# Reading the interface between FlgN and a helical minibinder

An asparagine sits among the exposed leucines and isoleucines of this site, where it hydrogen-bonds to the backbone of a binder loop. It belongs to the target, the flagellar protein FlgN from Clostridium, whose helices lie against a 67-residue, three-helix minibinder. All structures and binding effects described here come from prediction, not from bench experiments.

Target sequence: MKDKLNVVMIQEIEAVAVLLVELEEQHKYIIDKDIFGMEACINKIKEANKNIAHMEVQRRELTESRDMMELIEKFKDAELENNYYKIKNLLQQVVLQKDTNQLLIRQGLNFTNRILNVLSPVRETITYNGYGKVKK

Starting binder: MSLEEYLTGLSPEERKEVYEYAKRMLKVQQRHPYMLENGGLFSSPEEILTPEEEKEQEAFLDFLYNF

Structure prediction before any mutation:
Amino acid sequence: MKDKLNVVMIQEIEAVAVLLVELEEQHKYIIDKDIFGMEACINKIKEANKNIAHMEVQRRELTESRDMMELIEKFKDAELENNYYKIKNLLQQVVLQKDTNQLLIRQGLNFTNRILNVLSPVRETITYNGYGKVKK
Amino acid sequence: MSLEEYLTGLSPEERKEVYEYAKRMLKVQQRHPYMLENGGLFSSPEEILTPEEEKEQEAFLDFLYNF
Repeated sequence: MKDKLNVVMIQEIEAVAVLLVELEEQHKYIIDKDIFGMEACINKIKEANKNIAHMEVQRRELTESRDMMELIEKFKDAELENNYYKIKNLLQQVVLQKDTNQLLIRQGLNFTNRILNVLSPVRETITYNGYGKVKK
Repeated sequence: MSLEEYLTGLSPEERKEVYEYAKRMLKVQQRHPYMLENGGLFSSPEEILTPEEEKEQEAFLDFLYNF
């Protein structure tokens, strides 16, 4: 189990690193207002997420869903512990970048709605959060 | 100056460019609600998932937040 688990976790380190790069690239495109670049990153992020999800299903089956800290203590394997903390560090960066991108995209969509309301011949007086009633 | 006041002060060409940008942004959101809802996560709350996809999404979310 230990050797197979380390193989899976090394593969996960690589997969999470790919996801982080794609999220960082998307962040750059969001800031630059490059819709083509932002959209191109969406599919890459989806594929990275699916790859990670498949690996996690495999890891959970291999470990019978046991806690990683329990397994690290059981095996007392320095490689396993190192891989675990490397993954944890990468995941913290992924979550931060993901949350940042999500916030910026939501802000961008809010501005998009305001732009369309101002510049649309039909709805020049509508400004806001998408709830409540509009008036003429 | 508000965004609305700024936008009305743009030239006709600038307004057209901003309007097309906004329309394109909405089209991307319509094509990719999953990405815009969950920052690249597997699905949106409105998707119906197969049992296998539910297992994968649960594993992925648990990994992101609880590993």

Each design edits the template, meaning the best binder so far, and edits carry forward only when they improve on it.

## 1. Ala59Ile

Ala59, in the binder's third helix, rests against target Arg60. Isoleucine leaves predicted binding about the same. It also reaches target Ala53 and Glu56, but binder Lys55 loses its salt bridge to target Glu61, so the changes may offset one another.

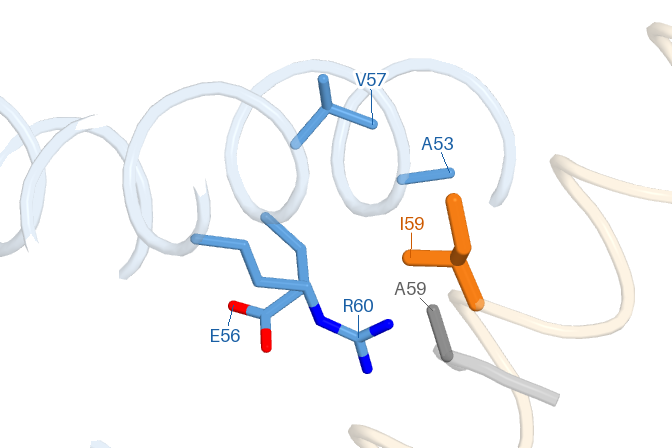
Ala59Ile beside target Ala53, Glu56 and Arg60, with the old side chain gray, the new one orange and target residues blue. These views use one predicted model apiece and draw its polar contacts as dashes; only those that persist from model to model count as bonds in the text.

## 2. Tyr21Phe and Phe63Ile

Binder Tyr21 lies against target Lys33 and Ile35, while Phe63 nestles among target Glu12, Val16, Ile52, Glu56, Ile87 and Leu91. The pair brings no clear predicted gain or loss. Phe21 keeps the same neighbors, and Ile63 retains Glu12, Glu56 and Leu91, suggesting that a smaller hydrophobic group can serve in this pocket.

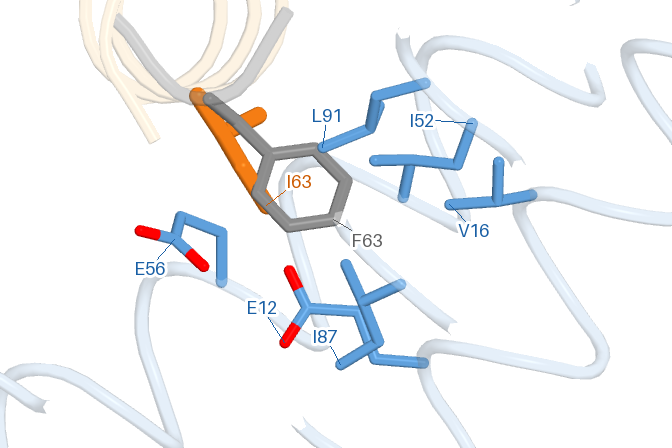
Phe63Ile among target Glu12, Val16, Ile52, Glu56, Ile87 and Leu91.

## 3. Arg15Val and Phe42Tyr

Arg15 in the binder's second helix touches target Leu119, and Phe42 in its loop meets target Asn49, Lys50 and Ala53. Predicted binding holds level. Valine still reaches Leu119, whereas Tyr42 only grazes target Lys46, so the ring's original contacts seem dispensable.

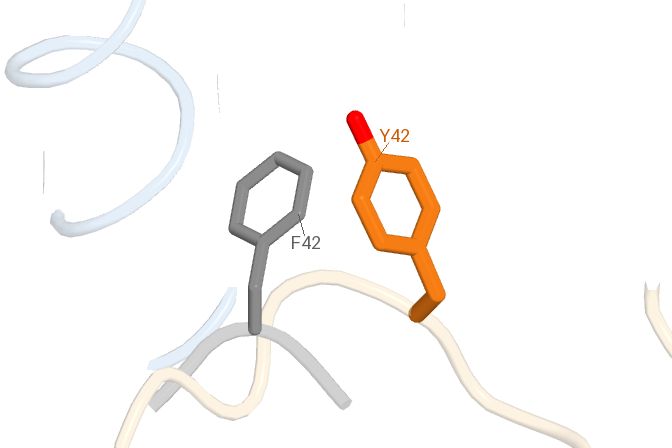
Phe42Tyr, with the old binder superimposed on the new pose.

## 4. Tyr19Trp

Binder Tyr19 covers target Leu116 and Leu119. With tryptophan, the design is predicted to bind about as well as the template. The larger ring adds target Ser120, but tyrosine probably covers the useful hydrophobic surface already.

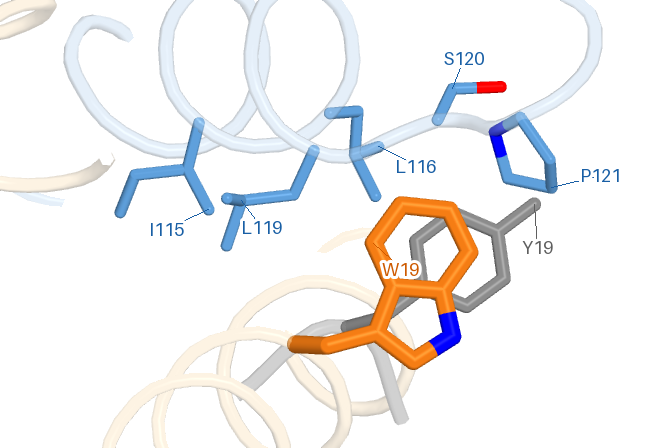
Tyr19Trp near target Leu116, Leu119 and Ser120.

## 5. Tyr21Val

This edit removes the second-helix ring that lies against target Lys33 and Ile35. Predicted affinity hardly moves. Valine makes only glancing contact with Ile35, which suggests that the ring contributes little in this template.

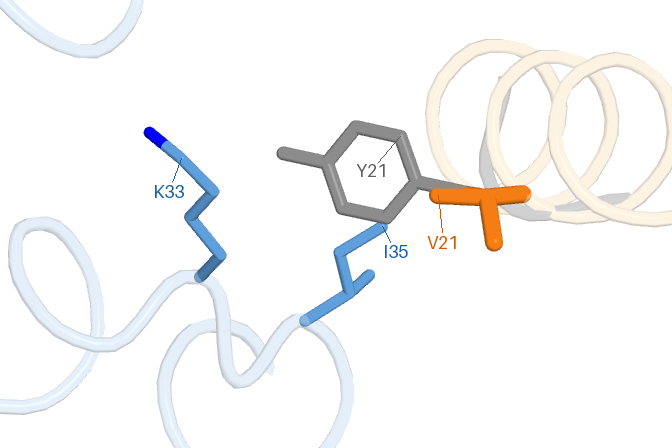
Tyr21Val beside target Lys33 and Ile35.

## 6. Glu58Leu and Tyr65Glu

Binder Glu58 skims target Arg60, while Tyr65 touches target Val95 and hydrogen-bonds to target Lys98. The predicted result is a draw. Leu58 stays peripheral and Glu65 finds no lasting partner, so the tyrosine's interactions appear nonessential.

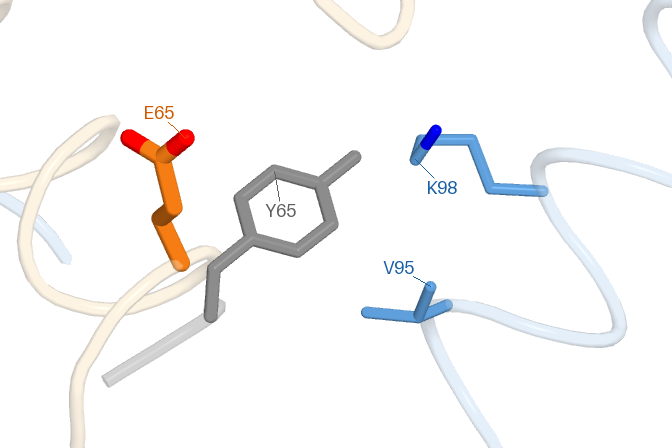
Tyr65Glu near target Val95 and Lys98.

## 7. Met25Leu

Met25, on the binder's second helix, sits among target Ile35, Met38, Leu109 and Thr112. The edit makes no appreciable difference to predicted binding. Leucine trades Thr112 for target Gly108 and keeps the rest, plausibly because it offers similar nonpolar bulk.

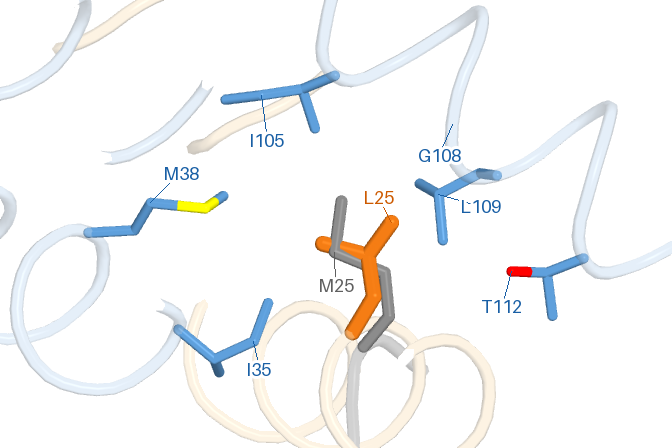
Met25Leu among target Ile35, Met38, Gly108, Leu109 and Thr112.

## 8. Pro33Leu

Pro33 lies within the binder's second helix and has no consistent partner on FlgN. The leucine variant is predicted to bind more tightly and becomes the template. Leu33 meets target Ile105 and Arg106, and contacts shift along the helix: binder Leu26 reaches target Leu109, and binder Tyr21 hydrogen-bonds to the backbone of target Lys33.

Leucine supplies both a hydrophobic side chain and the backbone amide hydrogen that proline lacks. The gain may therefore reflect new packing, a more regular helix, or both.

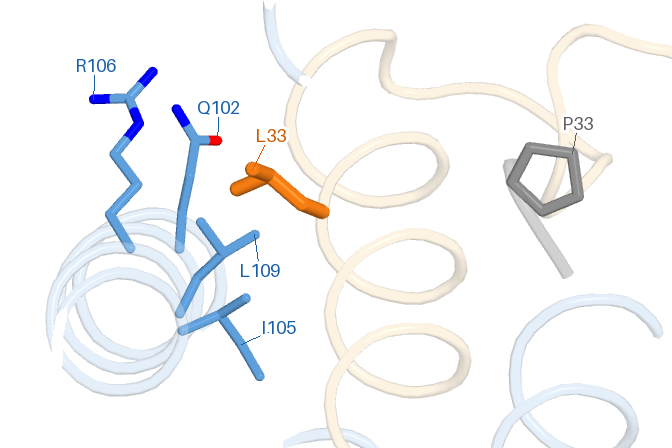
Pro33Leu near target Gln102, Ile105, Arg106 and Leu109, with the old binder superimposed on the new pose.

## 9. Gln30Asn and His32Val

Binder Gln30 brushes target Leu109. His32 contacts target Ile42 and Ile105 and hydrogen-bonds to target Gln26 and the Met38 backbone. Together the edits leave predicted affinity essentially unchanged. Asn30 remains marginal, and Val32 keeps the isoleucines without the hydrogen bonds. Those bonds may do little more than repay the cost of stripping water from histidine.

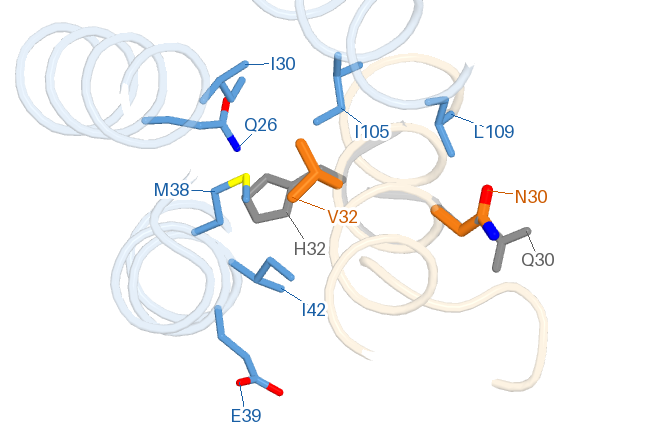
His32Val and Gln30Asn near target Gln26, Met38, Ile42, Ile105 and Leu109.

## 10. Leu3Glu and Met25Tyr

Leu3, in the binder's first helix, touches target Phe111 and Arg114, while Met25 now meets target Lys33, Ile35, Met38 and Thr112. The design is predicted to match the template. Glu3 forms a salt bridge with Arg114 as binder Glu4 loses its own, probably an even exchange. Tyr25 keeps methionine's neighbors except Thr112.

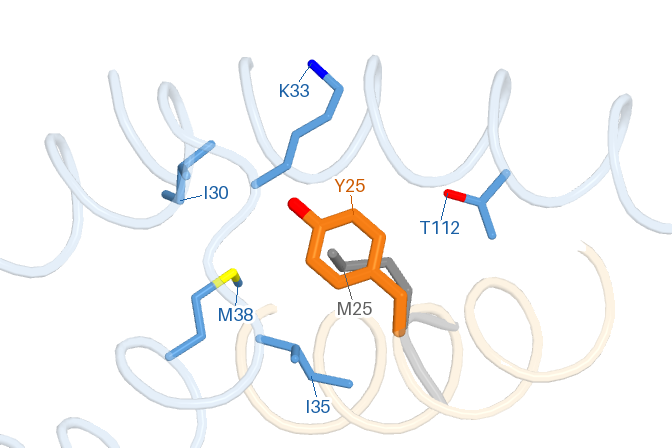
Met25Tyr among target Lys33, Ile35, Met38 and Thr112.

## 11. Leu41Phe and Ala59Ile

Leu41 in the binder's loop leans on target Asn49 and Lys50, and Ala59 only just reaches target Glu56 and Arg60. The result is a predicted gain, and both edits join the template. Phe41 presents a broader face to the same neighbors, while Ile59 settles against Glu56 and Arg60.

Both may cover the carbon-rich parts of these polar side chains more fully. Ala59Ile alone is neutral in design 1, but that template lacks Leu33, so neither edit can take sole credit.

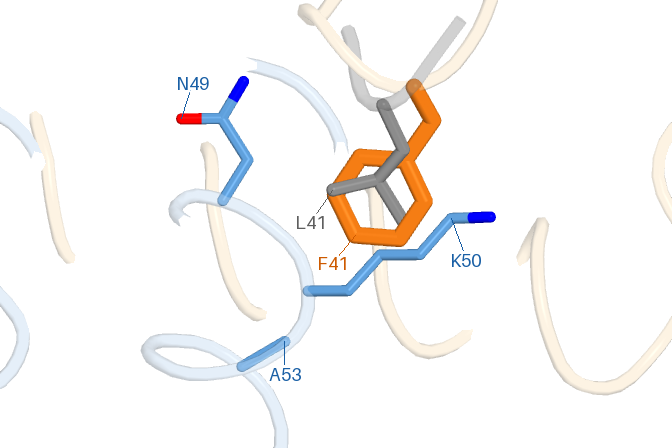
Leu41Phe beside target Asn49, Lys50 and Ala53.

## 12. Leu36Gln

Binder Leu36 contacts target Asn101 and Gln102, and its backbone hydrogen-bonds to target Lys98. Glutamine is neutral for predicted binding. It hydrogen-bonds to target Gln26 instead, perhaps compensating for the contacts it gives up.

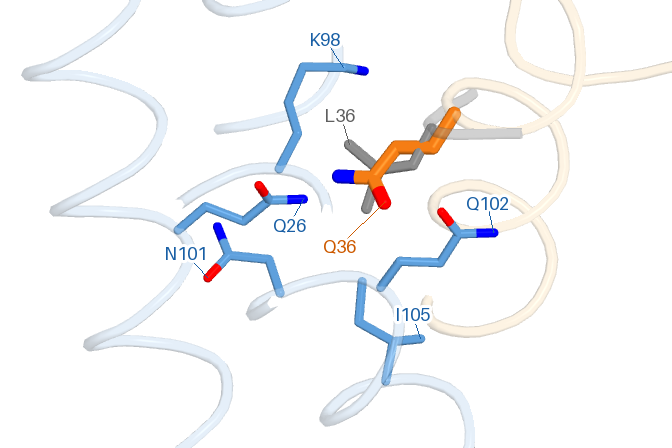
Leu36Gln among target Gln26, Lys98, Asn101 and Gln102.

## 13. Arg24Lys and Glu37Asp

Binder Arg24 lies over target Ile35 and Phe36 and pairs with target Glu39. Binder Glu37 touches target Gln102 and pairs with target Arg106. Little changes in predicted affinity. Lys24 loses its salt bridge, which seems expendable, while Asp37 keeps the bridge to Arg106 and hydrogen-bonds to Gln102.

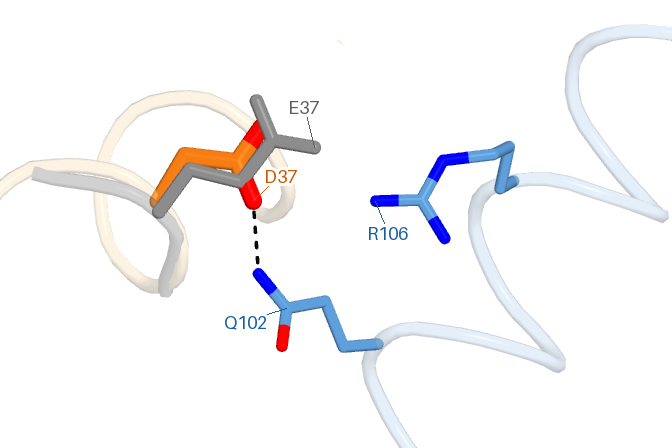
Glu37Asp beside target Gln102 and Arg106.

## 14. Tyr19Phe and Glu56Met

Binder Tyr19 spans target Leu116, Leu119, Ser120 and Pro121, and the binder's own Glu56 hydrogen-bonds to target His54. Predicted binding stays on a par with the template. Phe19 keeps all but Pro121, so the hydroxyl looks unnecessary, as it does with tryptophan. Met56 lies along target Ala53, His54 and Val57, possibly exchanging a polar bond for comparable packing.

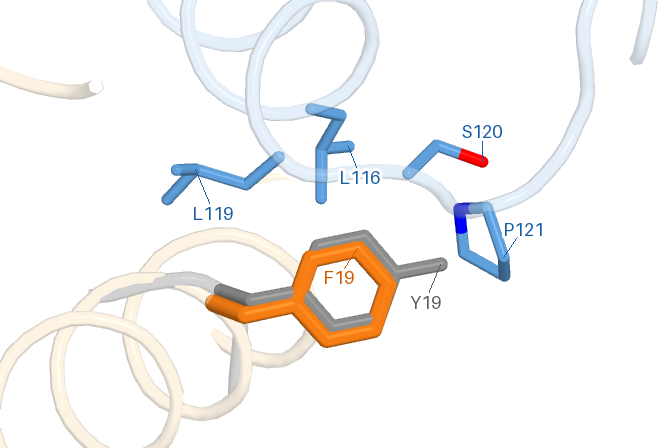
Tyr19Phe near target Leu116, Leu119, Ser120 and Pro121.

## 15. Phe63Ser and Leu64His

Binder Phe63 occupies the pocket that includes target Val16, Ile52, Ile87 and Leu91, and Leu64 covers target Val94 and Val95. This design is predicted to bind far more weakly, and the template stands. Ser63 retains only a hydrogen bond to target Glu56, and His64 makes no persistent contact.

Lost hydrophobic burial is the likely cause, consistent with isoleucine being tolerated at position 63 in design 2. Because the edits come together, their shares of the loss are unknown.

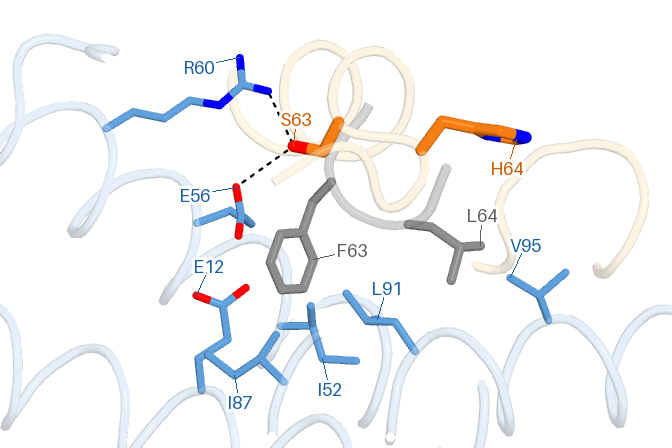
Phe63Ser and Leu64His near target Ile52, Glu56, Ile87, Leu91 and Val95.

## 16. Glu4Val and Phe42Tyr

Binder Glu4 forms a salt bridge with target Arg114 and touches target Val118, while Phe42 now merely grazes target Lys46. Neither a predicted gain nor a loss emerges. Val4 gives up the bridge and only brushes Val118, and Tyr42 stays at the margin. Water may screen the charge pair enough to make it cheap to lose.

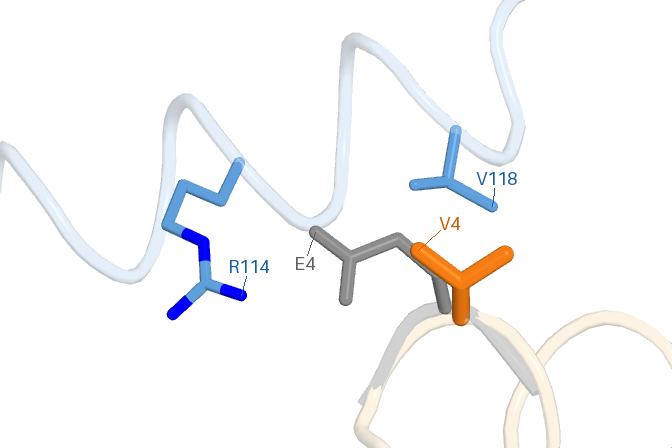
Glu4Val beside target Arg114 and Val118.

## What FlgN wants from a binder

The best binder is design 11, which carries Pro33Leu, Leu41Phe and Ala59Ile. It is predicted to bind far more tightly than the start, with a confidently modelled interface.

Final binder: MSLEEYLTGLSPEERKEVYEYAKRMLKVQQRHLYMLENGGFFSSPEEILTPEEEKEQEIFLDFLYNF

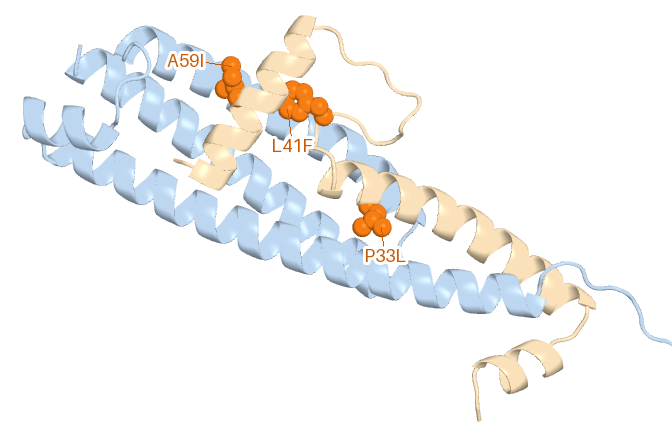
The final complex, with FlgN pale blue, the binder pale orange and the side chains of Leu33, Phe41 and Ile59 as orange spheres.

The predictions favor hydrophobic side chains at binder positions 63 and 64, facing the surface around target Ile52, Leu91 and Val95. They prefer leucine to proline at 33, beside target Ile105 and Arg106. They also favor phenylalanine at 41 together with isoleucine at 59, placing nonpolar bulk against target Asn49, Lys50, Glu56 and Arg60.

Other contacts appear more forgiving. Binder position 19 accepts each aromatic ring tried, and 25 accepts methionine, leucine or tyrosine. The side-chain salt bridges or hydrogen bonds at 4, 24, 32, 56 and 65 can each be lost with little predicted cost, although no design removes them all together. What the predictions argue against is keeping proline at 33 or making 63 and 64 polar at once.